The starting design was a 117-residue nanobody modelled against a TIGR04452 family lipoprotein from Leptospira.

Target sequence: MKHKIKIILFTIFINYCSITGYEGEKGSEVKKSLSELLISLALADNNTESNLIIVNIFLNRIEDKTYYREDPVADCKKRISYLFLRILDSNFTFQINCNLKAKGYFN

Starting nanobody: EVQLVESGGGLVQPGRSLTLSCAASGFTVSTYIMGWYRQAPGKQRELVAAIFLEVTYYADSVKGRFTISRDNAKNSIYLQMNSLRPEDTALYYCAARALSRREFEYWGQGTQVTVSS

Structure prediction before any mutation:
Amino acid sequence: MKHKIKIILFTIFINYCSITGYEGEKGSEVKKSLSELLISLALADNNTESNLIIVNIFLNRIEDKTYYREDPVADCKKRISYLFLRILDSNFTFQINCNLKAKGYFN
Amino acid sequence: EVQLVESGGGLVQPGRSLTLSCAASGFTVSTYIMGWYRQAPGKQRELVAAIFLEVTYYADSVKGRFTISRDNAKNSIYLQMNSLRPEDTALYYCAARALSRREFEYWGQGTQVTVSS
């Protein structure tokens, strides 16, 4: 898995948010919020059973006690949300393209 | 009972702006995929814009001119239509789709938008 360090550079407009602390999200909470979206998407698509297997594999990569960087989690939710708007496209393919990044790791 | 009620249509000159509203009852708009469709005479109904959570979709023909938005407190969605053109003339429908459904299942009666000199 490729790791990218995303540096948040919006110093002018982050006075309200970053001063109060940019915090990671616990993996159990990330898994809960993503599972609600991903299960709904899998149920809406025609290949529900195979899509639920894909969802399970993806969610099991999220470690419950690990903290994840908020921007990649928000990007992941946005990517999944776009799939809901594209499900009627004739070339729609169910895929989870998310690159979650653990916070506080040194690898 | 689910209901979608559109309003705000009318006759406007080219280049002007118009805002459509859709008030929903019987469900919470923030938990549904919401969209605006339009149908011009003799043409098929087409998706104009859609919104779910923080993401939006626009048909190429309206991108940059139309903006969909949601007001959760009023349980409503809106379509801000700027720089209107005669080809935007159509009956505009509000529609709703539950997340686990493939197709939009709830529809309003529509509100007419006519763009002409």

Residues are numbered sequentially along each chain, not by an antibody scheme. The nanobody sat on a mostly helical surface. Its CDR1 residue Ile33 rested on target Phe84, while Phe52, Val55 and Tyr57 of CDR2 gathered around target Leu85. In CDR3, Arg97 hydrogen-bonded to the backbone of target Phe84, Leu99 lay against target Ser40 and Phe84, Ser100 met target Leu43, and Arg102 formed a salt bridge with target Asp45.

All structures and outcomes here were computed rather than measured, so real binding may differ. Each variant was built on and compared with the reference, meaning the best design up to that point.

The first variant, L99W, replaced the leucine lying against target Ser40 and Phe84. It was predicted to be very harmful, and the nanobody could no longer be placed reliably. Tryptophan may have been too large for that space.

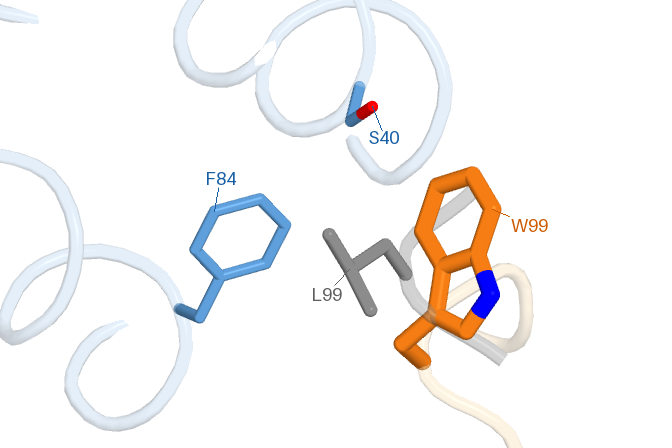
L99W beside target Ser40 and Phe84, with the old side chain in gray, the new one in orange and target residues in blue. Throughout, dashed lines are the polar contacts of just the one model drawn; some don't hold up in repeat predictions, and the text doesn't count them.

L99P changed the same leucine, together with L53F and E103Y. Leu53 had grazed target Leu37 and Ser81, and Glu103 had grazed target Leu88. The combination was predicted to be harmful and gave no dependable structure. Proline may have distorted CDR3, but its effect could not be separated from the others.

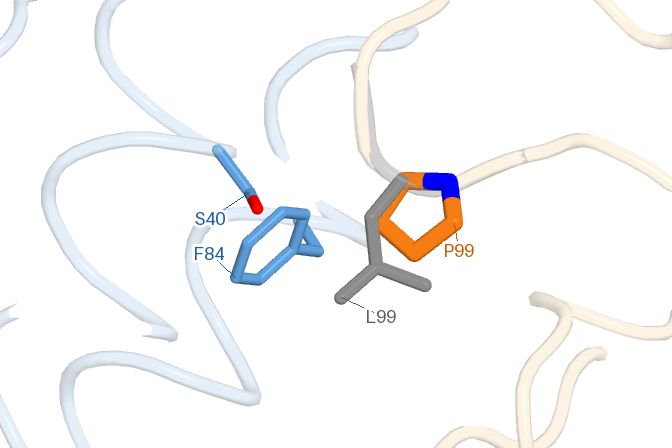
L99P with target Ser40 and Phe84.

R102G removed the side chain that paired with target Asp45, leaned on target Asn46 and Leu88, and hydrogen-bonded to the backbone of target Ile87. This mutation alone was predicted to be very harmful, leaving the binding position uncertain. Losing those contacts was the likely cause, perhaps compounded by glycine's flexibility.

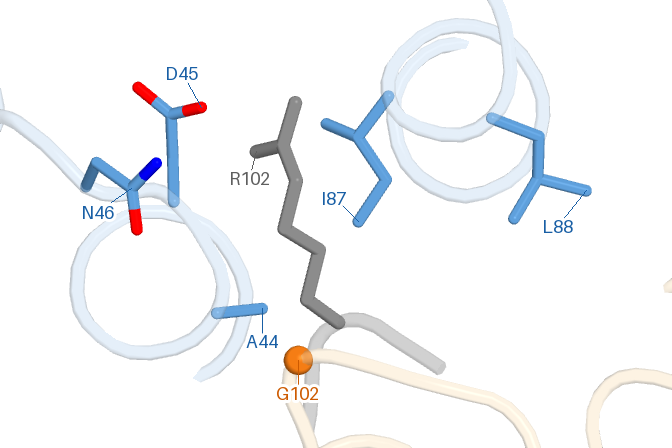
R102G with target Ala44, Asp45, Asn46, Ile87 and Leu88.

F52Q, Y57R and R102L changed that arginine and two CDR2 aromatics. Phe52 had contacted target Leu37, Ser81, Phe84 and Leu85, and Tyr57 had shared the last of these. The predicted effect was very harmful, with no reliable complex. The variant probably gave up both hydrophobic packing and a charge pair.

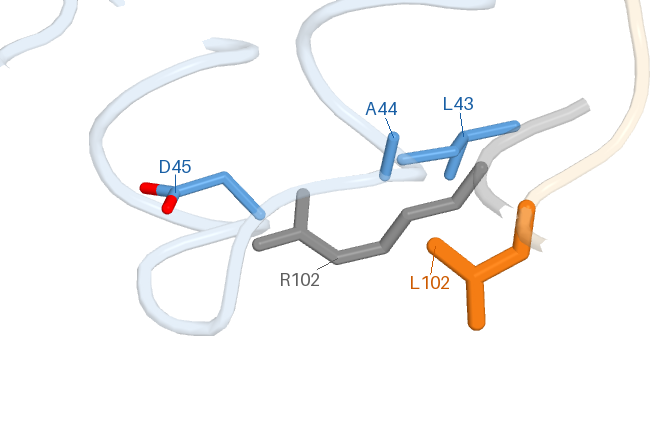
R102L with target Leu43, Ala44 and Asp45, the old binder overlaid on the new pose.

Next came T56S, Y57K and S100P. Thr56 had brushed target Tyr82 and Leu85, Tyr57 had rested on target Leu85, and Ser100 on target Leu43. Together the mutations were predicted to be helpful, and all three entered the reference. Lys57 lay along target Tyr82 and Leu85 and formed a salt bridge with target Asp89. Pro100 met target Ser40 and Leu43, while Phe52 lost contact with target Leu37. Lysine plausibly suited its site because its carbon chain can cover a hydrophobic patch while its tip reaches an acid, although no mutation here was tested alone.

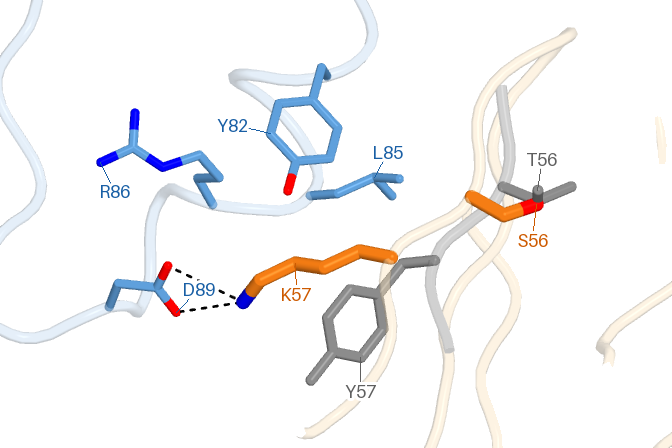
Y57K and T56S with target Tyr82, Leu85, Arg86 and Asp89.

E103F replaced the glutamate that skimmed target Leu88. It was predicted to be harmless but brought no gain, so it was not kept. Phe103 settled against that leucine, and Arg102 moved its backbone hydrogen bond from target Ile87 to Ala44. Extra packing here apparently added little.

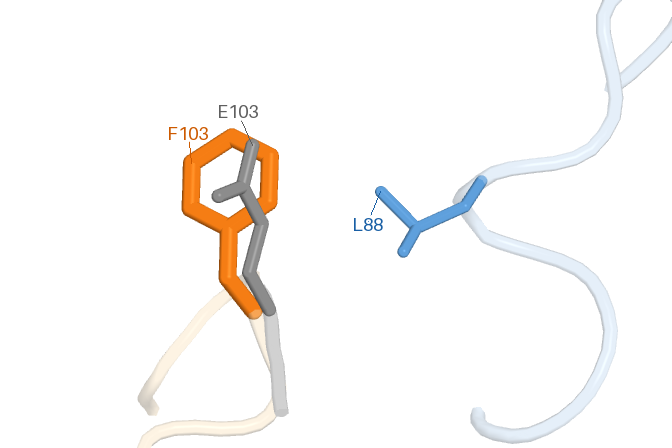
E103F with target Leu88.

L53Y and R102Y put tyrosines in place of the leucine near target Leu37 and Ser81 and the arginine paired with target Asp45. The pair was predicted to be very harmful. No trustworthy placement emerged, possibly because tyrosine could not supply the lost positive charge.

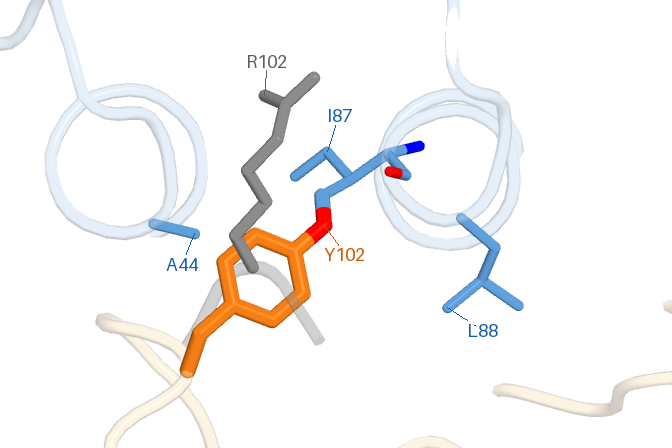
R102Y with target Ala44, Ile87 and Leu88, the old binder overlaid on the new pose.

V55A shortened a valine nestled among target Lys78, Ser81, Tyr82 and Leu85, while R102L replaced the partner of target Asp45. This variant was predicted to be harmful. Ala55 retained only target Ser81 and Tyr82, and Leu102 merely brushed target Ala44 and Ile87. Arg97 also lost its hydrogen bond. New packing by Leu53 on target Ser81 and by Arg97 on target Leu88 seemingly did not compensate.

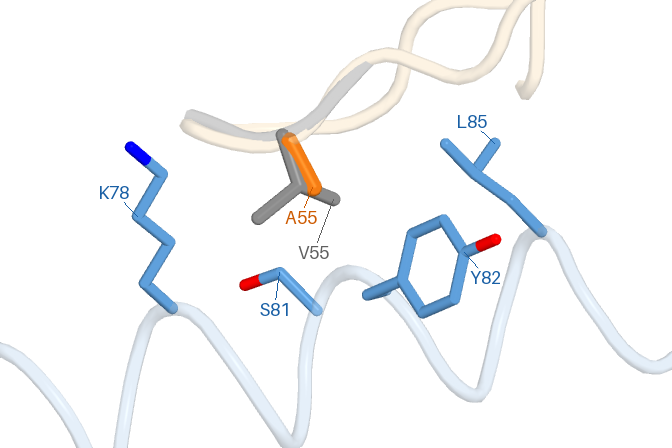
V55A with target Lys78, Ser81, Tyr82 and Leu85, the old binder overlaid on the new pose.

E54G and R101S altered peripheral residues that lightly touched target Lys78 and Ala44, respectively. They were predicted to be harmful. Gly54 made no lasting contact, Ser101 stayed near target Ala44, and Val55 lost target Leu85, though other contacts formed elsewhere. These shifts did not clearly explain the result.

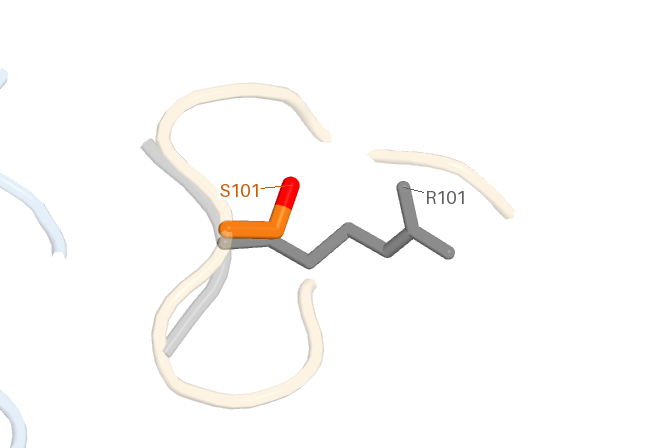
R101S, with no target residue close enough to be drawn.

L99Y and R102S changed the leucine on target Phe84 and the arginine reaching target Asp45, Ile87 and Leu88. Predicted to be very harmful, the variant had no well-defined position on the target. Added bulk at 99 and a lost charge at 102 could each have contributed.

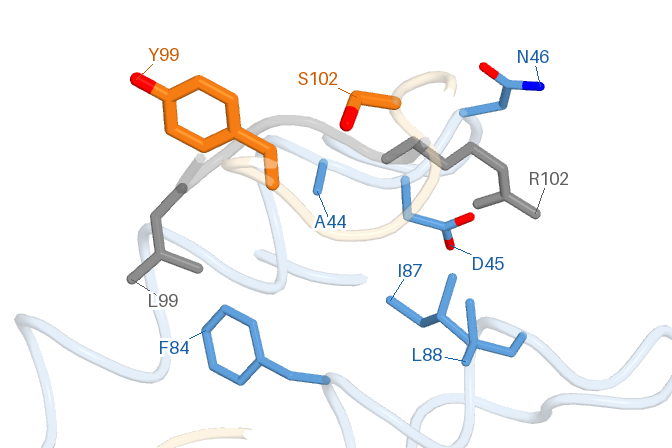
L99Y and R102S with target Ala44, Asp45, Asn46, Phe84, Ile87 and Leu88.

I33A trimmed the isoleucine on target Phe84, and R102V replaced the same arginine. This too was predicted to be very harmful, and the complex was too uncertain to interpret. Valine lacks arginine's reach and charge, and alanine may have left a gap beside the target's ring.

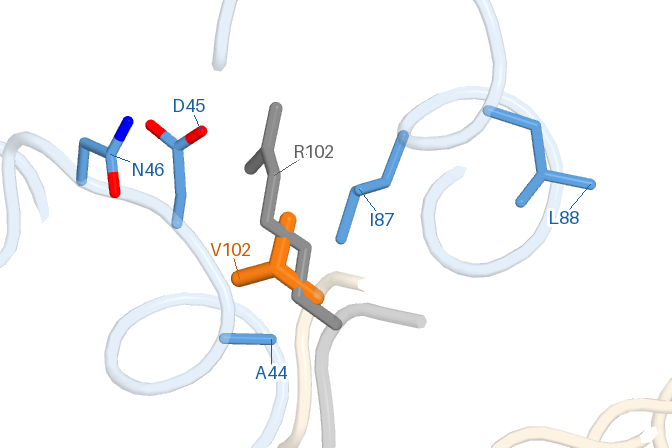
R102V with target Ala44, Asp45, Asn46, Ile87 and Leu88.

I33V and R102Q revisited those partners of target Phe84 and Asp45. The predicted effect was harmful. Val33 only grazed target Phe84 and Leu85, while Gln102 rested on target Ala44 and hydrogen-bonded to its backbone. Glutamine seemed able to keep a polar foothold without making up for the salt bridge.

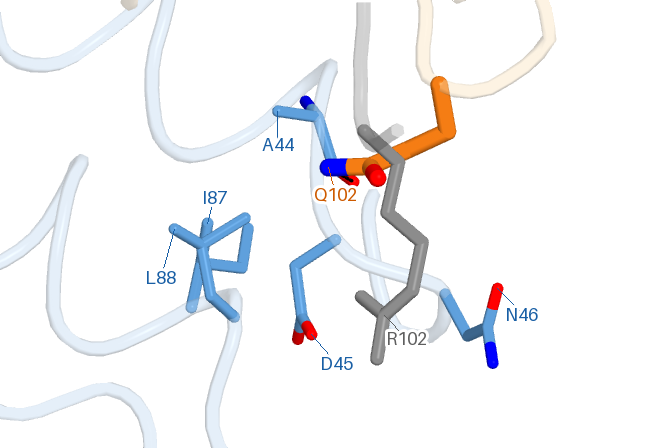
R102Q with target Ala44, Asp45, Asn46, Ile87 and Leu88.

Another variant combined I51V, R97D and R102Y. Ile51 had skimmed target Leu85, Arg97 had bonded to the backbone of target Phe84, and Arg102 had paired with target Asp45. The set was predicted to be very harmful and yielded no credible placement. Aspartate cannot donate a hydrogen bond as arginine does, which may have added to the loss at 102.

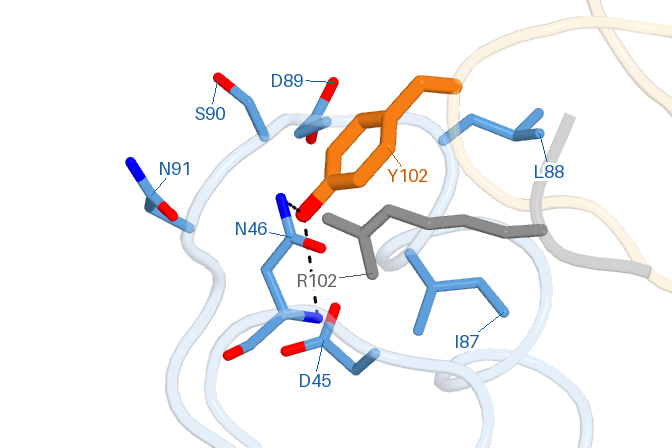
R102Y with target Asp45, Asn46, Ile87, Leu88, Asp89, Ser90 and Asn91, the old binder overlaid on the new pose.

I33V was then paired with L53E, changing the isoleucine on target Phe84 and the leucine near target Leu37 and Ser81. This variant was predicted to be helpful and became the reference. Val33 again made only light contact, but Glu53 packed against target Ser81, neighbouring Glu54 formed a salt bridge with target Lys78, and Arg102 leaned on target Ile87. A better fit of the acidic CDR2 edge beside the target's lysine was a plausible reason, though neither mutation was isolated.

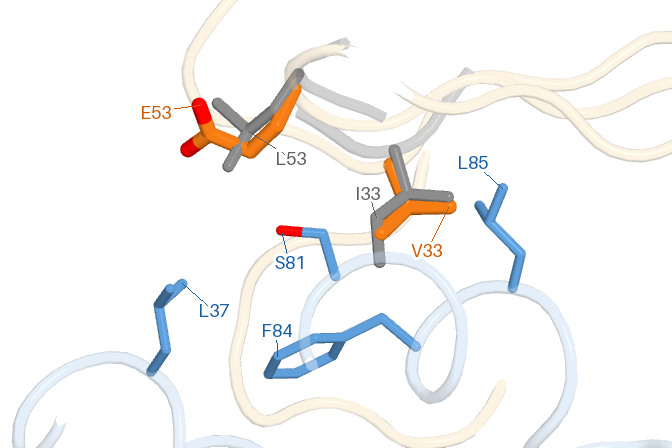
I33V and L53E with target Leu37, Ser81, Phe84 and Leu85.

P100M exchanged the proline lying on target Ser40 and Leu43. On its own it was predicted to be helpful, and it joined the reference. Met100 kept the same partners, and Lys57 gained a hydrogen bond to the backbone of target Leu85. Packing lapsed between Lys57 and target Arg86, Leu99 and target Ser40, and Arg102 and target Ile87. The longer, flexible methionine may have fitted target Leu43 better.

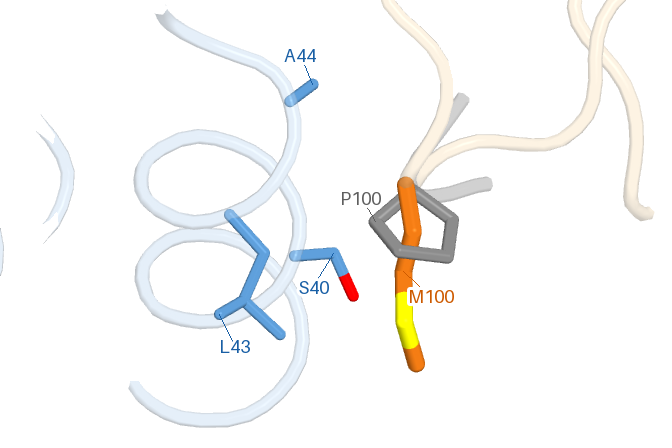
P100M with target Ser40, Leu43 and Ala44.

V55W and R97L changed the valine among target Lys78, Ser81, Tyr82 and Leu85 and the arginine bonded to target Phe84. They were predicted to be very harmful, and no convincing complex formed. Tryptophan may have crowded the helix, and a leucine side chain could not have kept the hydrogen bond.

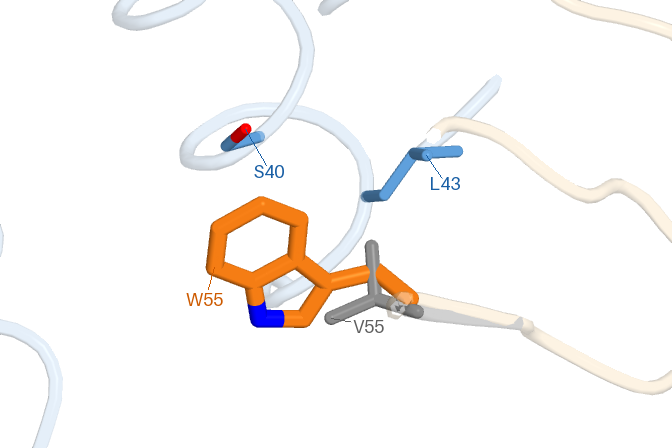
V55W with target Ser40 and Leu43, the old binder overlaid on the new pose.

A98S, M100P and R102K all fell in CDR3. Ala98 had lacked a regular partner, Met100 had covered target Ser40 and Leu43, and Arg102 had engaged target Asp45, Asn46 and Leu88. The trio was predicted to be harmful. Ser98 remained unengaged and Pro100 made only faint contact. Lys102 lay on target Ile87 and Leu88 without a salt bridge, suggesting that charge alone was insufficient, although undoing P100M probably contributed too.

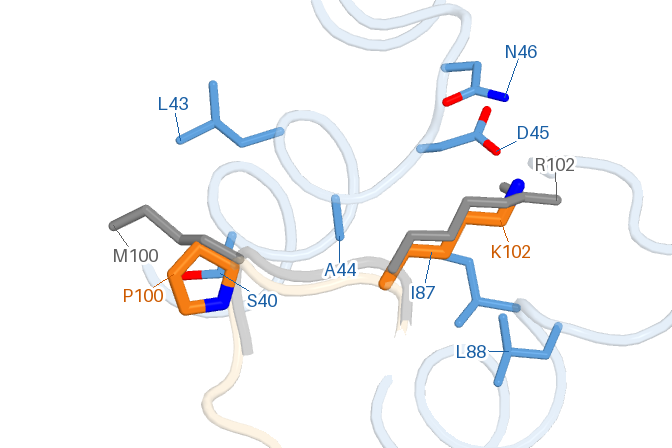
R102K and M100P with target Ser40, Leu43, Ala44, Asp45, Asn46, Ile87 and Leu88.

F52N, K57D and R102I replaced the ring over target Phe84 and Leu85 and the partners of target Asp89 and Asp45. The predicted effect was very harmful, with the nanobody's position left in doubt. Likely causes included lost hydrophobic contact, lost salt bridges and repulsion between the new Asp57 and target Asp89.

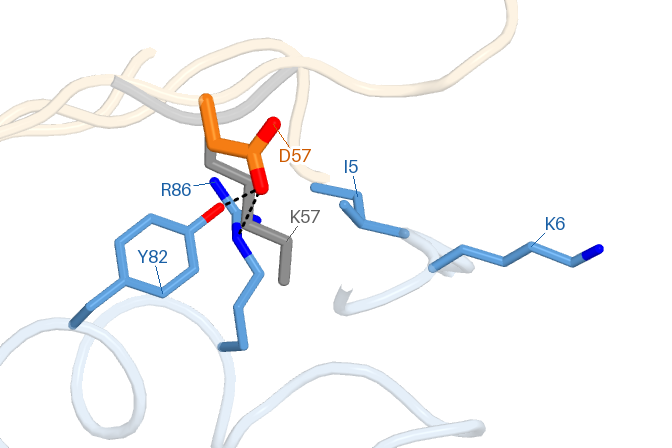
K57D with target Ile5, Lys6, Tyr82 and Arg86, the old binder overlaid on the new pose.

L99V and R102Y altered the leucine on target Phe84 and the arginine on target Asp45. This variant was predicted to be very harmful and could not be placed with confidence. Losing the arginine may have been enough, so the effect of valine remained unknown.

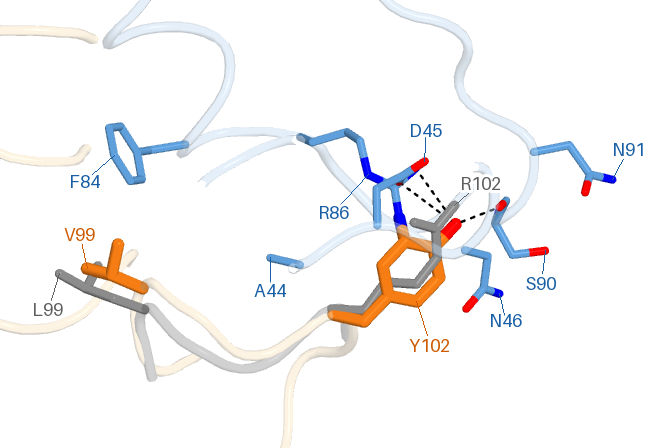
R102Y and L99V with target Ala44, Asp45, Asn46, Phe84, Arg86, Ser90 and Asn91, the old binder overlaid on the new pose.

The best design overall was the reference produced by P100M, which differed from the start by I33V, L53E, T56S, Y57K and S100M. It was predicted to be far better than the starting nanobody, with moderate confidence in its modelled interface.

Final nanobody: EVQLVESGGGLVQPGRSLTLSCAASGFTVSTYVMGWYRQAPGKQRELVAAIFEEVSKYADSVKGRFTISRDNAKNSIYLQMNSLRPEDTALYYCAARALMRREFEYWGQGTQVTVSS

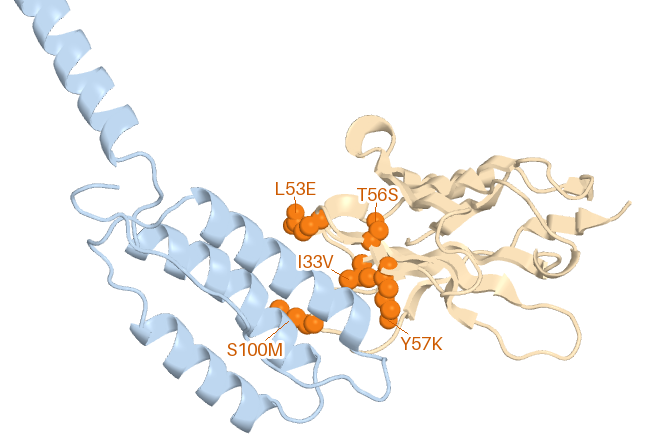
The whole final complex, with the target in pale blue, the binder in pale orange and side chains that differ from the start as orange spheres.

The predictions favored a binder that covered the target's hydrophobic patch and matched the charges around it. Phe52, Val55 and Leu99 carried the packing around target Phe84 and Leu85, and Arg97 donated a hydrogen bond to the backbone there. At binder position 100, facing target Leu43, methionine was preferred to proline. Around this centre, the favored design set Arg102 against target Asp45, Lys57 against target Asp89 and Glu54 against target Lys78, with Glu53 on target Ser81. The support for Lys57, Glu53 and Glu54 came only from combined mutations.

The clearest things to avoid were replacing Arg102, since every variant that did so fell behind, even with lysine, and putting tryptophan at 99. With less certainty, because other mutations came along, the predictions also disfavored polar residues at 52, aromatics at 53, glycine at 54, much smaller or larger side chains at 55, an acid at 57 and the loss of Arg97.